# Fitting a nanobody to a transposon-transfer assisting protein

The surface this nanobody covers is mostly helical, with hydrophobic side chains lying among polar and acidic ones. It belongs to a transposon-transfer assisting protein from Bacillota.

Target sequence: MMEFTHDEKILILIYQTGTRKDLIETLEQMKAQLDYDETELKEMSESLLLKLNRMSDKEFDGLCFYPDI

Starting nanobody: QVQLVESGGGLVQTGGSLRLSCAASGRTALIALVGWFRQAPGKEREFVSSIYWVPDNTFYANSVKGRFTISRDNAKNTVYLQMNSLKAEDTAVYYCAAQTVRRILSGGPDEYDYWGQGTQVTVSS

Backbone model:
Amino acid sequence: MMEFTHDEKILILIYQTGTRKDLIETLEQMKAQLDYDETELKEMSESLLLKLNRMSDKEFDGLCFYPDI
Amino acid sequence: QVQLVESGGGLVQTGGSLRLSCAASGRTALIALVGWFRQAPGKEREFVSSIYWVPDNTFYANSVKGRFTISRDNAKNTVYLQMNSLKAEDTAVYYCAAQTVRRILSGGPDEYDYWGQGTQVTVSS
């Protein structure tokens, strides 16, 4: 079972689109727009992306972060 | 950097309609939430409506529910505020504002990171 930090759960909710692949793509786009010195958000995004890439689509579709932010 | 530019304001009679636009440019992938605010002369700026940039969640001040509709077109990096059944008390300068991902993650005050210059809406009888 993959565990997410509180901040990672917020990132998922902010960028959720429906599928694991779409979420990964949206997070990569956001990460690409970070300034060089925004290291905390970059590291958090990379940590989340690693977890998303290691999980299956079935595992992702079973996630529930209710209630929202 | 994110820049926000409002347009669509003007003079309209009571009961009329206007659609405001808020065009975003720059690092728009960092935008998490866009809101509309308004400020009448001598009053504090007040919240009108907001929409999340990616998920389809909206919120409205009680004074505008049922009359105003917020929407977005992310292909154009633009948020809209459709204002129907306008009343004299809707007269104000309307501002769009954006919260970044970092602002939401910080859990700090409900502050917005970027603001437009505003567009005047005047409702006359």

All structures and binding outcomes here are computational estimates, and none has been measured. Each trial mutates the baseline, meaning the best nanobody so far. Numbering runs sequentially along each chain, without an antibody scheme.

## Trial 1

Problem: What does N57->D do in the binder's CDR2 loop?

Solution: Predicted affinity holds steady, so the baseline stays. N57 only grazes target D68 and aspartate makes no lasting contact, suggesting a peripheral position.

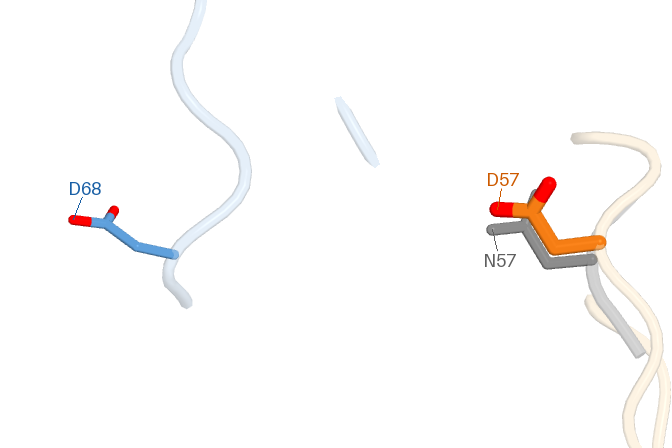
N57->D near target D68, with the old side chain gray, the new one orange and the target blue. Dashes in these pictures mark polar contacts in a single prediction; the description keeps to bonds found in a majority of the models.

## Trial 2

Problem: How does I104->K fare in CDR3?

Solution: It is predicted to be tolerated, but is not kept. Lysine rests against target I14 as isoleucine does, probably using its hydrocarbon stem.

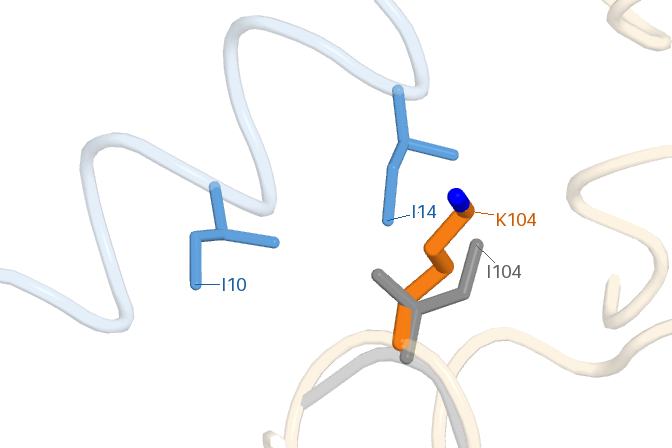
I104->K beside target I10 and I14.

## Trial 3

Problem: What follows from A29->P in CDR1?

Solution: Predicted affinity is essentially unchanged, and alanine stays. Binder positions 28 and 29 lose their backbone hydrogen bonds to target Q33, but proline preserves the bond to target Y15 and the packing against target M30 and Q33.

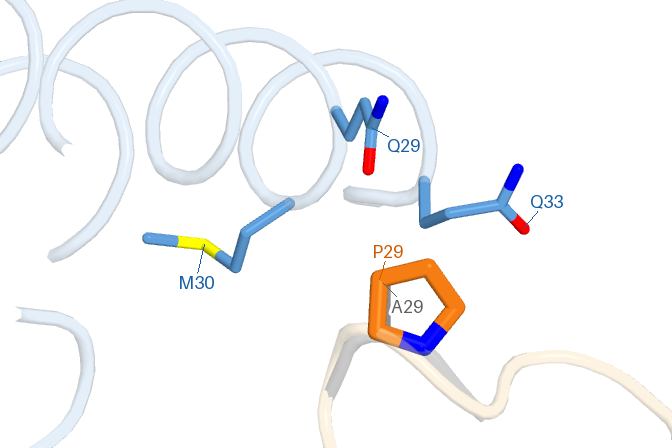
A29->P beside target Q29, M30 and Q33.

## Trial 4

Problem: What about R27->Y + I104->L + L105->V?

Solution: Predicted affinity decreases. In CDR1, tyrosine loses arginine's salt bridges to target D35 and E38 and its hydrogen bond to the target Q33 backbone. Both CDR3 side chains change partners, shifting toward target L41. The effects cannot be separated.

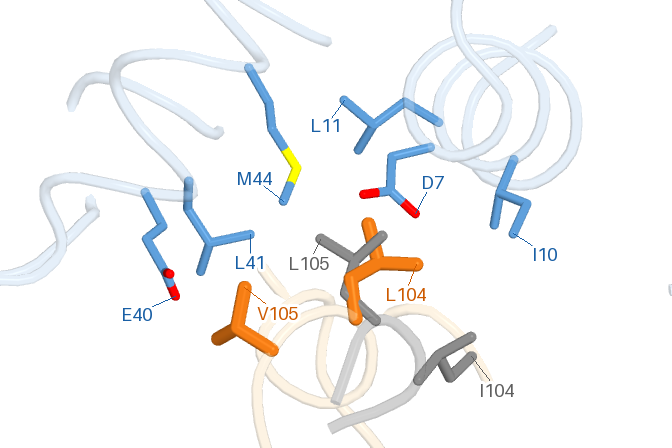
L105->V + I104->L near target I10, L11, E40 and L41, with the old binder overlaid on the new pose.

## Trial 5

Problem: How does R102->L in CDR3 compare?

Solution: Predicted affinity increases, making this the baseline. A salt bridge with target E38 gives way to packing against target L41, so hydrophobic contact may suit this spot better than a charge pair.

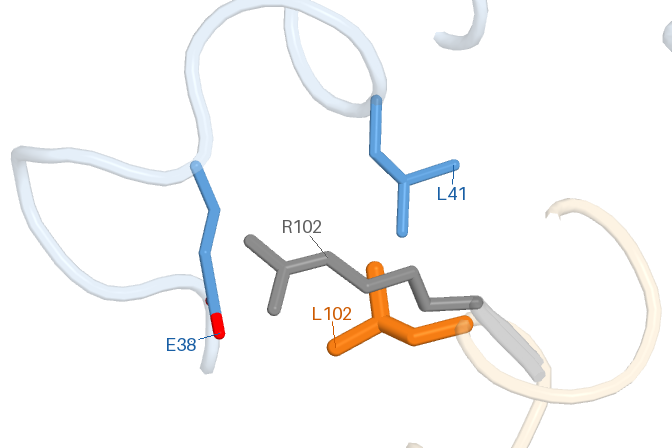
R102->L beside target E38 and L41.

## Trial 6

Problem: What happens with R27->P?

Solution: The mutation is predicted to be damaging. Proline still touches target Q33, but can neither donate a hydrogen bond to its backbone nor pair with target D35 and E38.

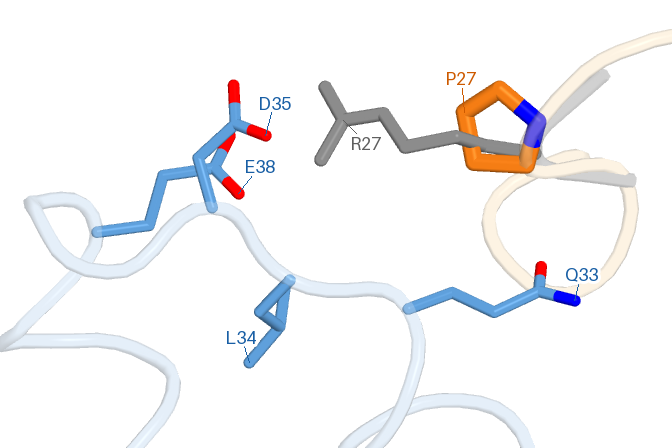
R27->P near target Q33, D35 and E38.

## Trial 7

Problem: Where does G26->H + R27->G + Y52->R lead?

Solution: Predicted affinity decreases sharply. The side chains that contact target D35, E38 and I69 are replaced, but the variant cannot be placed reliably, so its contacts are unknown.

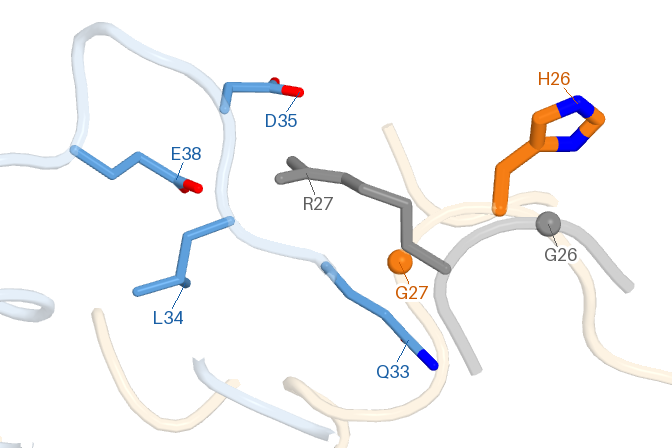
R27->G + G26->H near target Q33, D35 and E38.

## Trial 8

Problem: What does L102->I change?

Solution: Predicted affinity stays level, and leucine remains. Both isomers lean on target L41, suggesting that their branching matters little here.

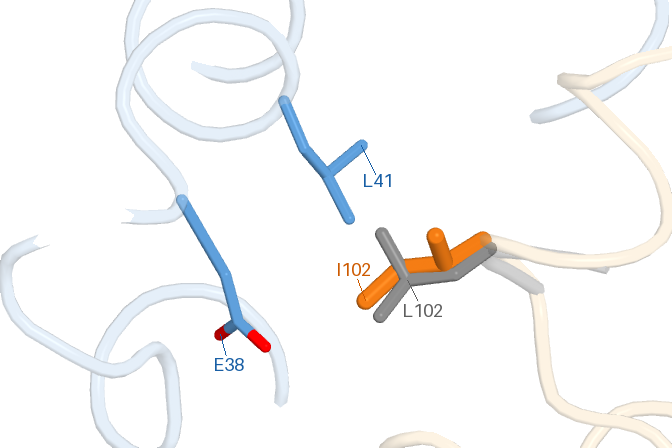
L102->I beside target E38 and L41.

## Trial 9

Problem: How does R27->H fare?

Solution: It is predicted to be severely damaging. Histidine touches and hydrogen-bonds to target D35, but both salt bridges and the contacts with target Q33 disappear. Being shorter and mostly neutral probably makes it a poor substitute.

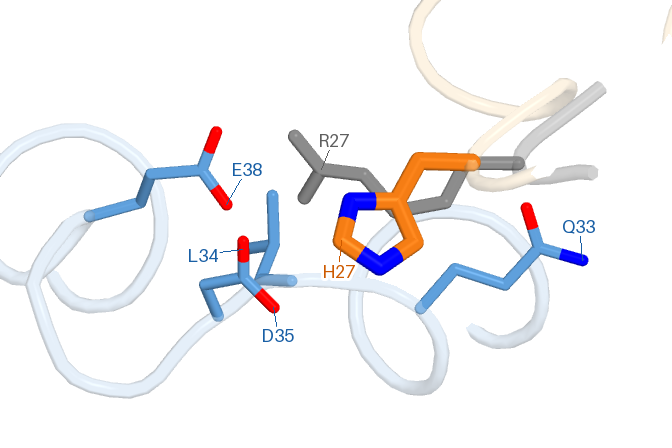
R27->H near target Q33, D35 and E38.

## Trial 10

Problem: What comes of R27->Y + A29->S + I104->Y?

Solution: Predicted affinity decreases steeply. No dependable binding arrangement emerges. Removing the arginine is a plausible cause, though the other mutations may contribute.

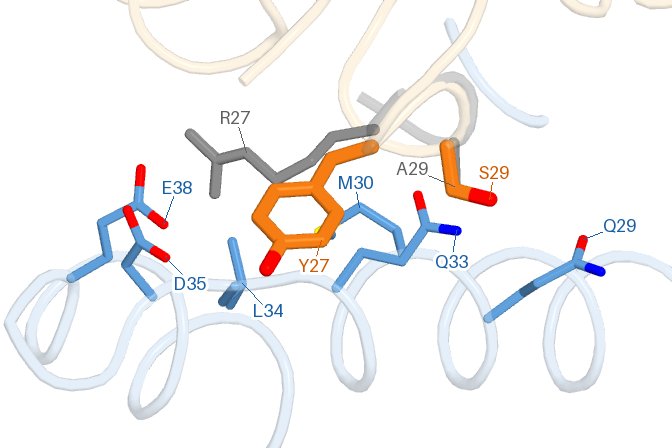
A29->S + R27->Y near target M30, Q33, D35 and E38.

## Trial 11

Problem: What about A29->M + Y52->F + L105->F?

Solution: The combination is predicted to be advantageous and becomes the baseline. Where L105 touches target D7 and I10, phenylalanine also reaches target L11, L41 and M44. Binder M29 adds packing against target Q29, while position 52 loses contact with target I69. Fuller hydrophobic coverage may explain the gain, but no single mutation can claim it.

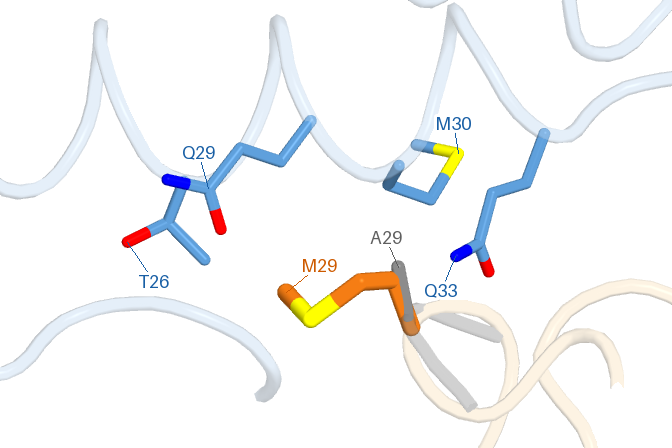
A29->M beside target T26, Q29, M30 and Q33.

## Trial 12

Problem: How does M29->V + L30->E + F105->L compare?

Solution: Predicted affinity decreases. Valine loses backbone hydrogen bonds to target Y15 and Q33, glutamate gives up the hydrophobic contacts with target M30 and L34, and leucine falls short of target L41 and M44. Any of these losses could matter.

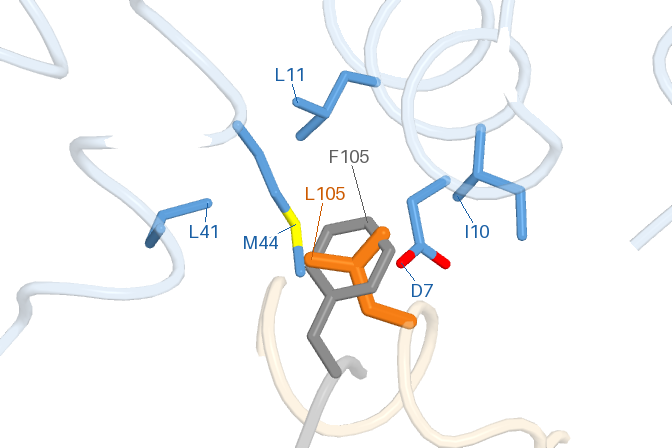
F105->L among target D7, I10, L11, L41 and M44.

## Trial 13

Problem: What does R27->L do?

Solution: A large decrease in predicted affinity follows. Leucine keeps the packing against target Q33 without the hydrogen bond or salt bridges, so packing alone appears insufficient.

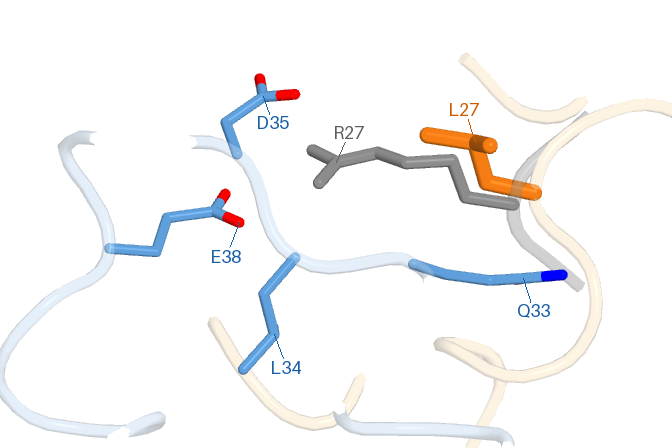
R27->L near target Q33, D35 and E38.

## Trial 14

Problem: What results from R27->L + P55->F + V101->T?

Solution: The set is predicted to be highly damaging. The binder's placement becomes uncertain. Since R27->L is already very costly alone, this says little about replacing P55 against target I14 or V101 against target L41.

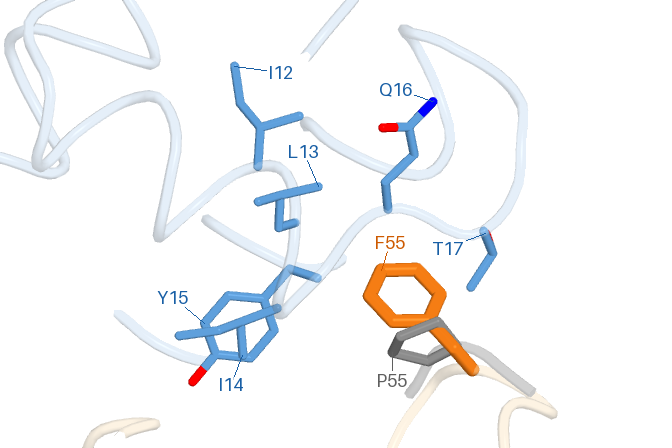
P55->F near target L13, I14 and Y15, with the variant overlaid on the earlier design's pose.

## Trial 15

Problem: What happens with Q99->L in CDR3?

Solution: Predicted affinity increases, and leucine joins the baseline. Neither residue makes steady contact with the target, and binder L102 loses its packing against target L41. The contacts do not explain this gain.

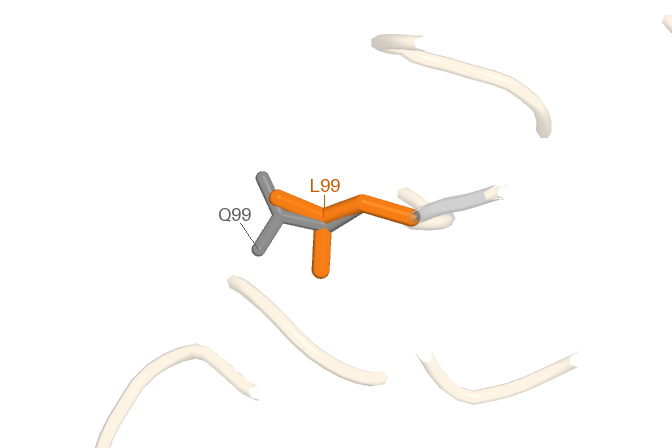
Q99->L, with no target residue close enough to draw.

## Trial 16

Problem: Where does R27->S lead?

Solution: Predicted affinity decreases. Small, uncharged serine only brushes target Q33, and the missing bonds to that residue and to target D35 and E38 are the likely cause.

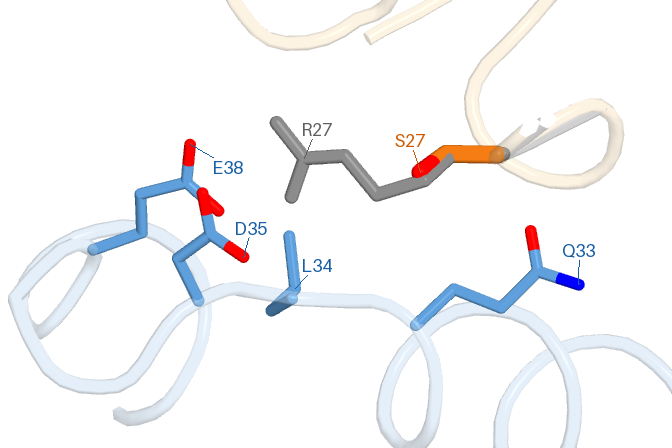
R27->S near target Q33, D35 and E38.

## Trial 17

Problem: How does V54->Y + P55->V + F105->V fare?

Solution: Predicted affinity decreases greatly. Tyrosine adds contact with target T17, but binder positions 55 and 101 lose target I14, and position 105 loses target D7, I10 and L11. The lost packing probably outweighs the additions.

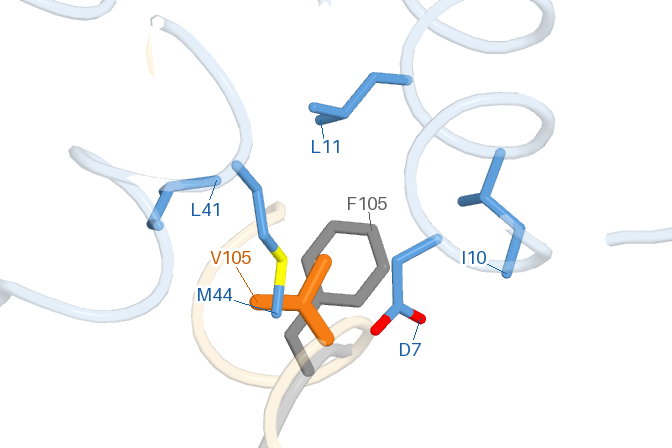
F105->V among target D7, I10, L11, L41 and M44.

## Trial 18

Problem: What follows from P55->W in CDR2?

Solution: It is predicted to be tolerated, leaving the baseline unchanged. Tryptophan trades target I14 for target L13 and Q16, hydrogen-bonding to the L13 backbone in an apparently even exchange.

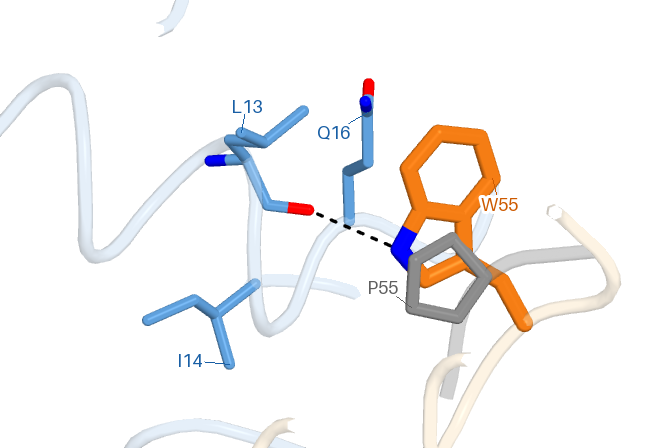
P55->W beside target L13, I14 and Q16.

## Trial 19

Problem: What does M29->V do alone?

Solution: It is predicted to be damaging. Valine keeps methionine's packing partners, but binder positions 28 and 29 lose their hydrogen bonds to target Q33, and binder L30 leaves target L34. Proline loses the same bonds without penalty in trial 3, so valine's shorter, branched shape relative to methionine may matter.

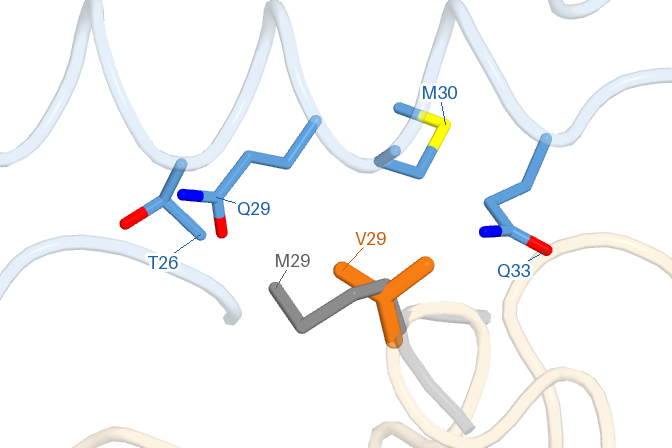
M29->V beside target T26, Q29, M30 and Q33.

## What the predictions favor

The best design carries A29->M + Y52->F + Q99->L + R102->L + L105->F, and its predicted affinity is far above that of the starting nanobody.

Final sequence: QVQLVESGGGLVQTGGSLRLSCAASGRTMLIALVGWFRQAPGKEREFVSSIFWVPDNTFYANSVKGRFTISRDNAKNTVYLQMNSLKAEDTAVYYCAALTVLRIFSGGPDEYDYWGQGTQVTVSS

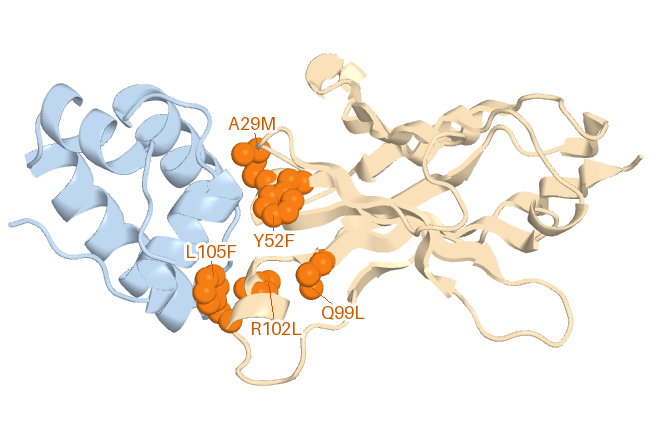
The final complex, with the target pale blue, the binder pale orange and the mutated side chains as orange spheres.

The predictions most clearly favor arginine at binder position 27, pairing with target D35 and E38 and hydrogen-bonding to the target Q33 backbone. Nearby, they prefer methionine to valine at 29, with binder L30 resting against target M30 and L34.

In CDR3, they favor leucine or isoleucine at 102 and, for unclear reasons, leucine at 99. Binder V101 covers target I14, Y15 and L41, while F105 spans target D7, I10, L11, L41 and M44, although support for this aromatic comes only from combined mutations. Binder positions 55, 57 and 104 each tolerate the single substitution tried.

Above all, the predictions argue against replacing R27. More tentatively, they discourage shrinking F105 or putting a negative charge at binder position 30.